# A nanobody against a PqqD family protein

The target is a PqqD family protein from Betaproteobacteria.

Target sequence: MKVSIPDSVLSTELHDEGVLLNLETGEYFGLDGVGMEMWKLLRANGDVGAARAALLEQYDVAEDVLAKDLDELIAKLAERKLLVVADE

Starting nanobody, numbered sequentially along the chain: QVQLQESGGGLVQAGGSLRLSCAASGSTSEFDIFGWYRQAPGKEREQVAGIIGEEITFYADSVKGRFTISRDNDTVYLQMNSLKPEDTAVYYCAAFELDGGFYPATGKYWGQGTQVTVSS

Here is the predicted structure of the unmutated complex.
């Protein structure tokens, strides 16, 4: 599964939190530490499988737990037009 | 209760400048994000500028290089230079609260708006 982040989505960090802005909707969203790390990997890799593999190397967590958390974040981001899910 | 009050709007000739102000008062909460939005008649409201914390700024492409957002404590400013007739709109200030985790912005607060009219 591949994802892409529209050019209209800006991200930055304030202290230990991430902030996303959707320029098309004018909406702001907050991310905490794990969410921001997931965001960065999705931005860098567009391939969800590669992002999952990188996260498994960083976190001591069961693969099925991580996959569920990542899929849930992707669904929330897509609902708010902060990323686009694409077929390969 | 959070109250946002815009000021500084008015009538100006094309090429002129205006400085909008927005004072936030009431709530004990500190806001980490302020934004300026505008709405022209018959159009949807759009964000023109935002500031995150004290120094992280961003702008719509239509105003880049002409508008500058800044902040001094609980007052947020929008310096508008090289104004064009298409900048004519009601300008709104907004403030946002952040809370950890992923969520849409809640606790969004809006001012009543200030009219900016740019004549040719």

All structures and binding outcomes here are computed predictions, untested by experiment.

## CDR3 and neighboring loops

Round 1. With p.Tyr103Phe, the binder is predicted to grip the target better. In CDR3, Tyr103 only grazes target Phe29 and Gly30, whereas Phe103 makes a backbone hydrogen bond with Gly30 and rests against target Lys76. Dropping the hydroxyl probably lets the ring settle closer. This variant becomes the parent.

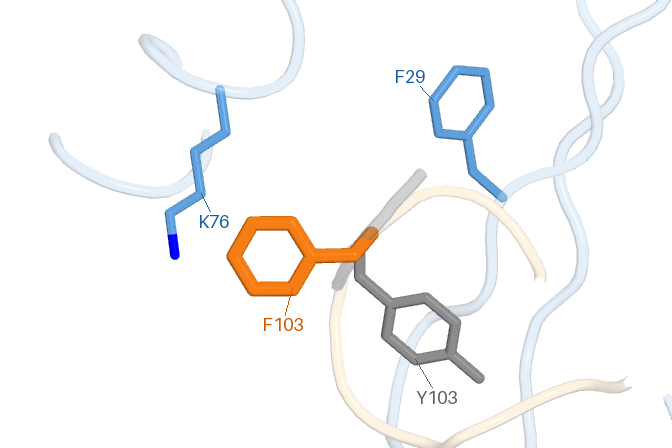
Swap p.Tyr103Phe near target Phe29 and Lys76, with the old side chain gray, the new one orange and target residues blue. Throughout, dashed lines are the polar contacts of just the one model drawn; the description keeps to bonds found in a majority of the models.

Round 2. Versus the parent, p.Gly50Thr/p.Phe102Asp is predicted to bind worse. Gly50 in CDR2 skims target Tyr28, and Phe102 lies against target Leu31, Leu73 and Lys76. The variant has no reliable pose, so its contacts are unknown. Crowding at 50 or a charge among the leucines could be responsible. The parent stays.

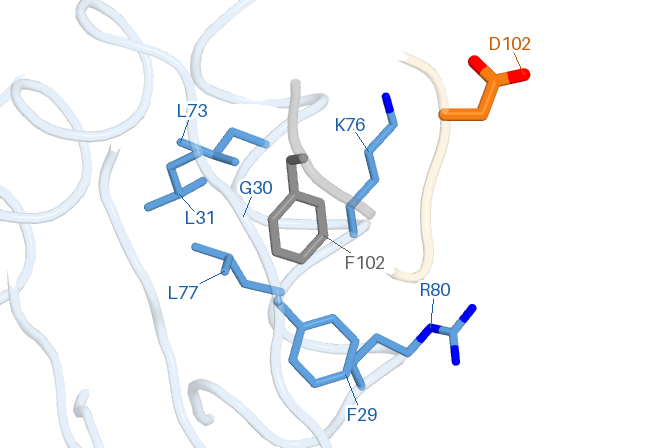
Swap p.Phe102Asp, overlaid on the parent's pose, near target Leu31, Leu73 and Lys76.

Round 3. For p.Ile52Phe/p.Phe58Thr, the predicted binding verdict is unfavorable. In CDR2, Phe52 keeps isoleucine's contacts with target Thr12, Val19 and Tyr28 but loses Leu14. Thr58 still meets target Leu10 and Leu21, with less nonpolar surface to offer, and binder Gln47 stops packing against target Tyr28. Either swap may spoil the fit, and neither is kept.

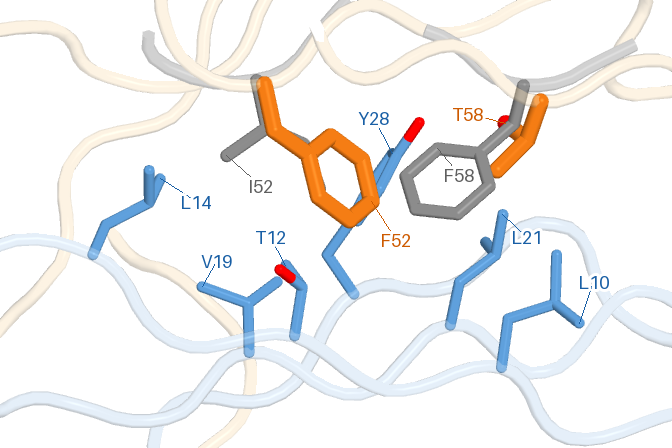
Swaps p.Ile52Phe/p.Phe58Thr facing target Leu10, Thr12, Leu14, Val19, Leu21 and Tyr28.

Round 4. Judged against the parent, the p.Ile33Ser/p.Gly101Pro variant's predicted hold is far looser. Ile33 in CDR1 leans on target Tyr28, while Gly101 brushes target Gly30, Leu31 and Asp32. No dependable pose emerges for the variant. Serine removes nonpolar bulk and proline restricts the backbone, and either might matter. Both are dropped.

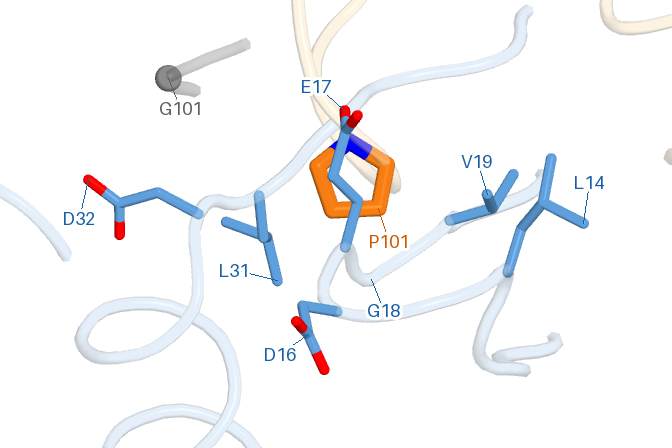
Swap p.Gly101Pro, overlaid on the parent's pose, near target Glu17, Leu31 and Asp32.

Round 5. The computed binding outcome for p.Ile33Val/p.Phe58Ala is a loss against the parent. Val33 retains the contact with target Tyr28, but Ala58 reaches only target Leu10, giving up Leu21. That suggests the leucines need a larger partner, though the swaps are not separated. The parent stands.

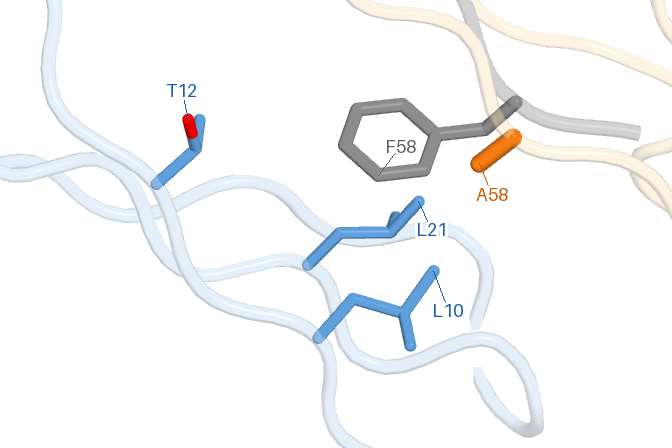
Swap p.Phe58Ala beside target Leu10, Thr12 and Leu21.

Round 6. With p.Gly53Arg/p.Gly100Lys, the binder's modelled grip is worse. Both glycines make only glancing contact. Arg53 in CDR2 now lies on target Leu14, and both new side chains form salt bridges with target Glu17, while binder Asp32 loses Leu14. Exposed charge pairs may not repay the loss of glycine's backbone freedom. Neither swap is kept.

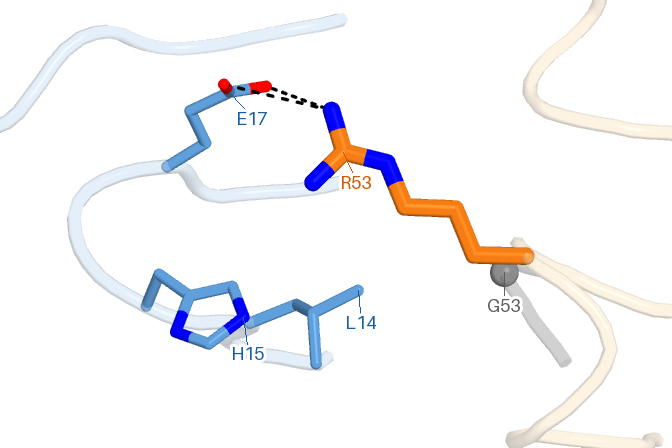
Swap p.Gly53Arg near target Leu14, His15 and Glu17.

Round 7. Versus the parent, p.Gly50Ala/p.Phe103Tyr is expected to bind far worse, and it has no trustworthy pose. Restoring tyrosine undoes the swap that brought contacts with target Gly30 and Lys76. Since the starting design has a pose with Tyr103, position 50 may also lack room beside target Tyr28, as round 2 hints. The parent stays.

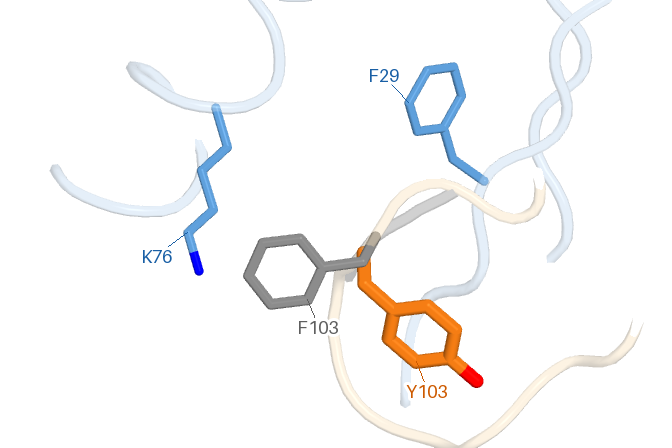
Swap p.Phe103Tyr near target Phe29 and Lys76.

Round 8. For p.Ile56Thr, the predicted verdict is neutral. This CDR2 position rests on target Thr12 before and after, although binder Pro104 loses target Arg80. Threonine is branched like isoleucine and apparently serves equally well against a small polar neighbor. The parent is unchanged.

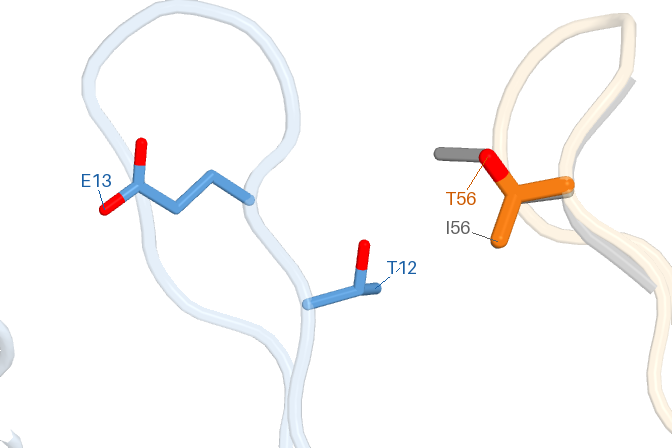
Swap p.Ile56Thr beside target Thr12 and Glu13.

## CDR3 along the target's strand and helices

Round 9. Against the parent, the p.Phe102Gln variant's predicted hold is neither firmer nor looser. Glutamine gives up target Leu31, Leu73 and Lys76 and merely skims Gly30, while binder Pro104 leaves target Arg80. The contacts do not explain why this costs so little, but the ring at 102 appears dispensable. The parent stands.

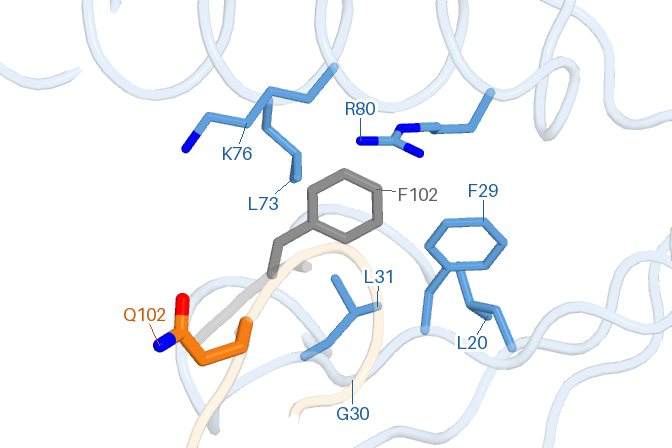
Swap p.Phe102Gln near target Gly30, Leu31, Leu73 and Lys76.

Round 10. The computed binding outcome for p.Pro104Ser is a large gain over the parent. Pro104 sits against target Phe29 and Arg80, whereas Ser104 pairs its backbone with target Gly30. Binder Gly101 and Phe102 gain backbone hydrogen bonds with target Asp32, and binder Ala105 lets go of target Tyr28. Serine has the backbone NH that proline lacks, which probably lets CDR3 shift register along the target's strand. This becomes the parent.

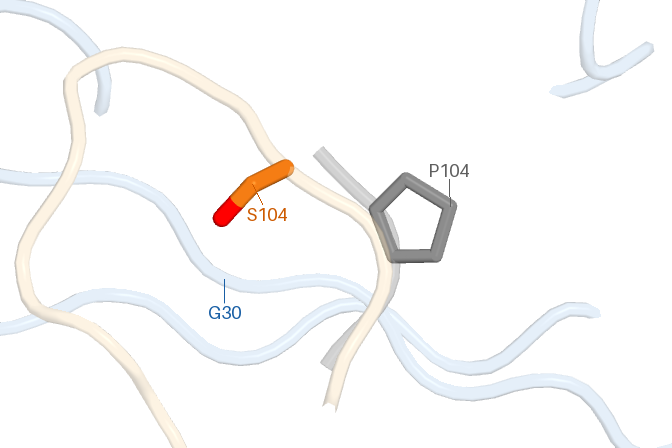
Swap p.Pro104Ser at target Gly30, with the old binder overlaid on the new pose.

## CDR1 and the interface rim

Round 11. With p.Asp32Arg, the binder is predicted to grip about the same. Either side chain in CDR1 touches target Leu14, so charge seems to matter little here. The swap is not kept.

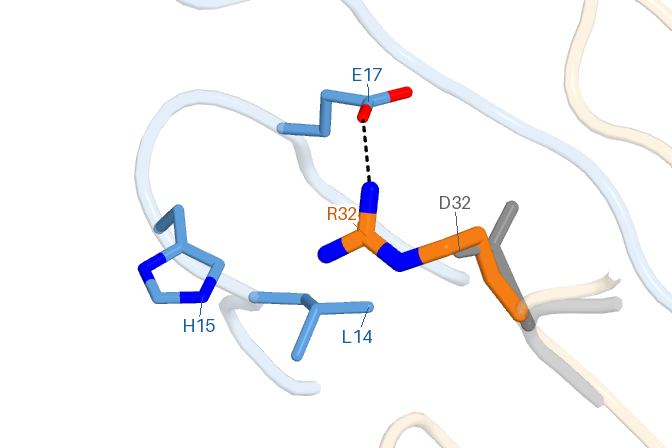
Swap p.Asp32Arg near target Leu14, His15 and Glu17.

Round 12. Versus the parent, p.Asp32Arg/p.Ile56Thr is expected to bind equally well. Arg32 keeps target Leu14 and now forms a salt bridge with target Glu17. Thr56 eases away from target Thr12, while binder Phe58 picks up target Leu23 and Tyr28. Again, a salt bridge to Glu17 comes with no net benefit. The parent stays.

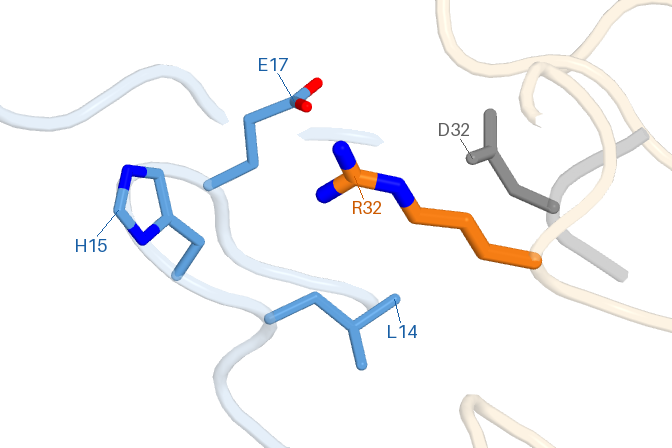
Swap p.Asp32Arg beside target Leu14, His15 and Glu17.

Round 13. For p.Ile56Thr/p.Gly107Ile, the predicted verdict is favorable. Thr56 has only slight contact with target Thr12, and position 107 in CDR3 has no lasting target contact before or after. Binder Asp32 gains a hydrogen bond to target His15. The earlier neutral results with Thr56 suggest an indirect effect of Ile107, perhaps on loop shape, but it is never tested alone. Both swaps enter the parent.

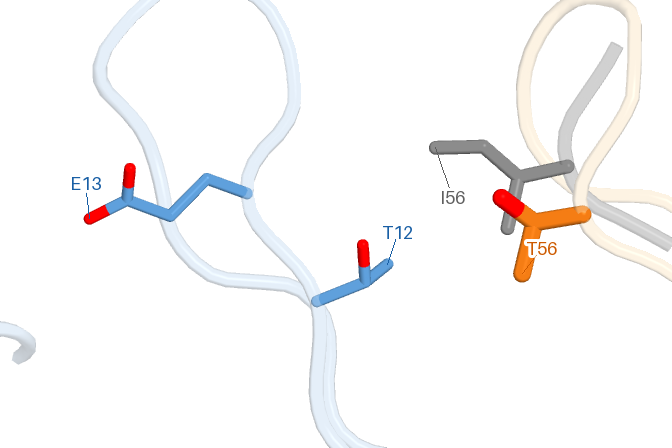
Swap p.Ile56Thr near target Thr12 and Glu13.

## CDR3 and the target's sheet face

Round 14. Judged against the parent, the p.Leu98Asn/p.Gly100Arg variant's modelled hold is far looser. Leu98 covers target Glu17 and Val19, but Asn98 only grazes Glu17 and Gly30. Arg100 adds a salt bridge with Glu17 where glycine hardly touches. Lost nonpolar packing, lost flexibility or both may outweigh it. The parent stands.

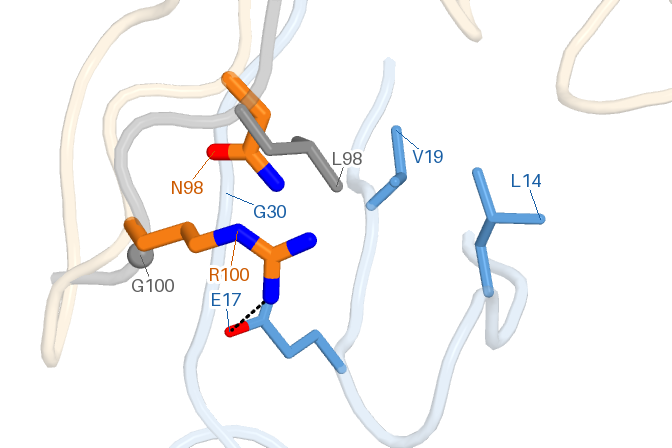
Swaps p.Leu98Asn/p.Gly100Arg near target Leu14, Glu17, Val19 and Gly30.

Round 15. The predicted binding outcome for p.Leu98His/p.Gly100Leu/p.Ser104Phe is a large loss. His98 hydrogen-bonds to target Glu17 but abandons Val19, and Leu100 scarcely reaches Glu17. Phe104 keeps the backbone bond to target Gly30 and adds packing there. Binder Asp32 loses target His15, and binder Thr106 loses target Phe29. As in round 14, Leu98 and Gly100 go together, so the cause is unresolved. None is kept.

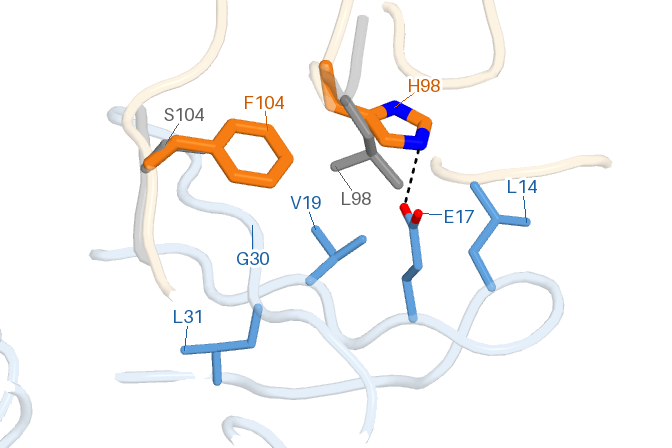
Swaps p.Leu98His/p.Ser104Phe near target Glu17, Val19, Gly30 and Leu31.

Round 16. With p.Phe58His/p.Phe102Leu/p.Ala105Pro, the binder is predicted to grip better. His58 keeps target Leu10 and Leu21 and adds Leu23. Leu102 retains target Val34 and Gly35, trades Met38 and Leu73 for Asp69, and gains further hydrogen bonding to target Asp32. Pro105 rests on target Phe29 as alanine does, and may stiffen the loop. No swap can be credited alone, and all enter the parent.

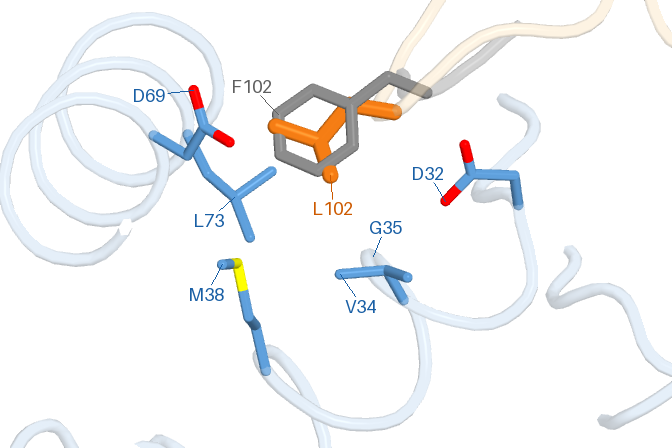
Swap p.Phe102Leu among target Asp32, Val34, Gly35, Met38, Asp69 and Leu73.

Round 17. Versus the parent, p.Ile33Trp/p.Ile51Tyr/p.Ile52Phe is expected to bind far worse. Trp33 adds target Leu14 to its Val19 and Tyr28 contacts, Tyr51 makes a backbone hydrogen bond to target Tyr28, and Phe52 spreads onto target Leu10, Ser11, Leu20 and Leu21. Binder Lys108 stops packing against target Glu27. The broader contact does not explain the result, though the large rings may overcrowd this face. All are dropped.

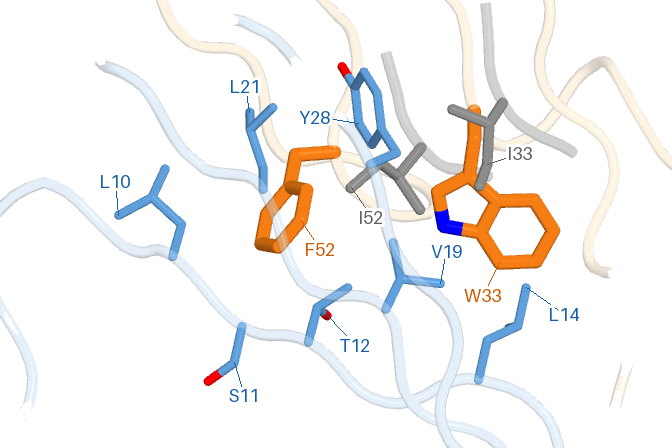
Swaps p.Ile33Trp/p.Ile52Phe facing target Thr12, Leu14, Val19, Leu21 and Tyr28.

## What the target wants

The best design is the round 16 variant, predicted to bind far better than the start, with a confidently modelled interface. It carries p.Ile56Thr/p.Phe58His/p.Phe102Leu/p.Tyr103Phe/p.Pro104Ser/p.Ala105Pro/p.Gly107Ile.

Its sequence: QVQLQESGGGLVQAGGSLRLSCAASGSTSEFDIFGWYRQAPGKEREQVAGIIGEETTHYADSVKGRFTISRDNDTVYLQMNSLKPEDTAVYYCAAFELDGGLFSPTIKYWGQGTQVTVSS

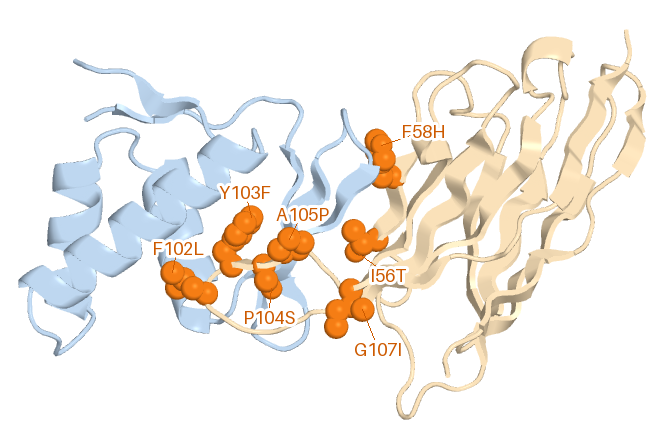
The whole final complex, with the target pale blue, the binder pale orange and side chains that differ from the start as orange spheres.

Above all, the predictions favor a CDR3 that pairs its backbone with the target: binder Gly101 and Leu102 with target Asp32, Ser104 with target Gly30, and Thr106 with target Tyr28. Position 104 appears to need a free backbone NH, while 105 accepts proline. Phenylalanine suits 103, where it ends up in the largely nonpolar pocket of target Phe29, Leu31, Leu73, Lys76, Leu77, Arg80 and Leu82.

On the sheet face, the predictions favor medium aliphatic side chains at binder 33, 52 and 98 around target Val19 and Tyr28, and a ring at 58 over target Leu10 and Leu21. Binder Phe96 and Gln47 also engage target Tyr28, Tyr37 hydrogen-bonds to target Gly26, and Lys108 pairs with target Glu27. Binder positions 32, 56 and 102 tolerate some variation.

The predictions disfavor designs that replace binder glycines 50, 53, 100 or 101, shrink 58, make 98 polar or crowd large aromatics into 33, 51 and 52, although all this evidence comes from combined swaps. No variant with an added salt bridge to target Glu17 improves predicted binding.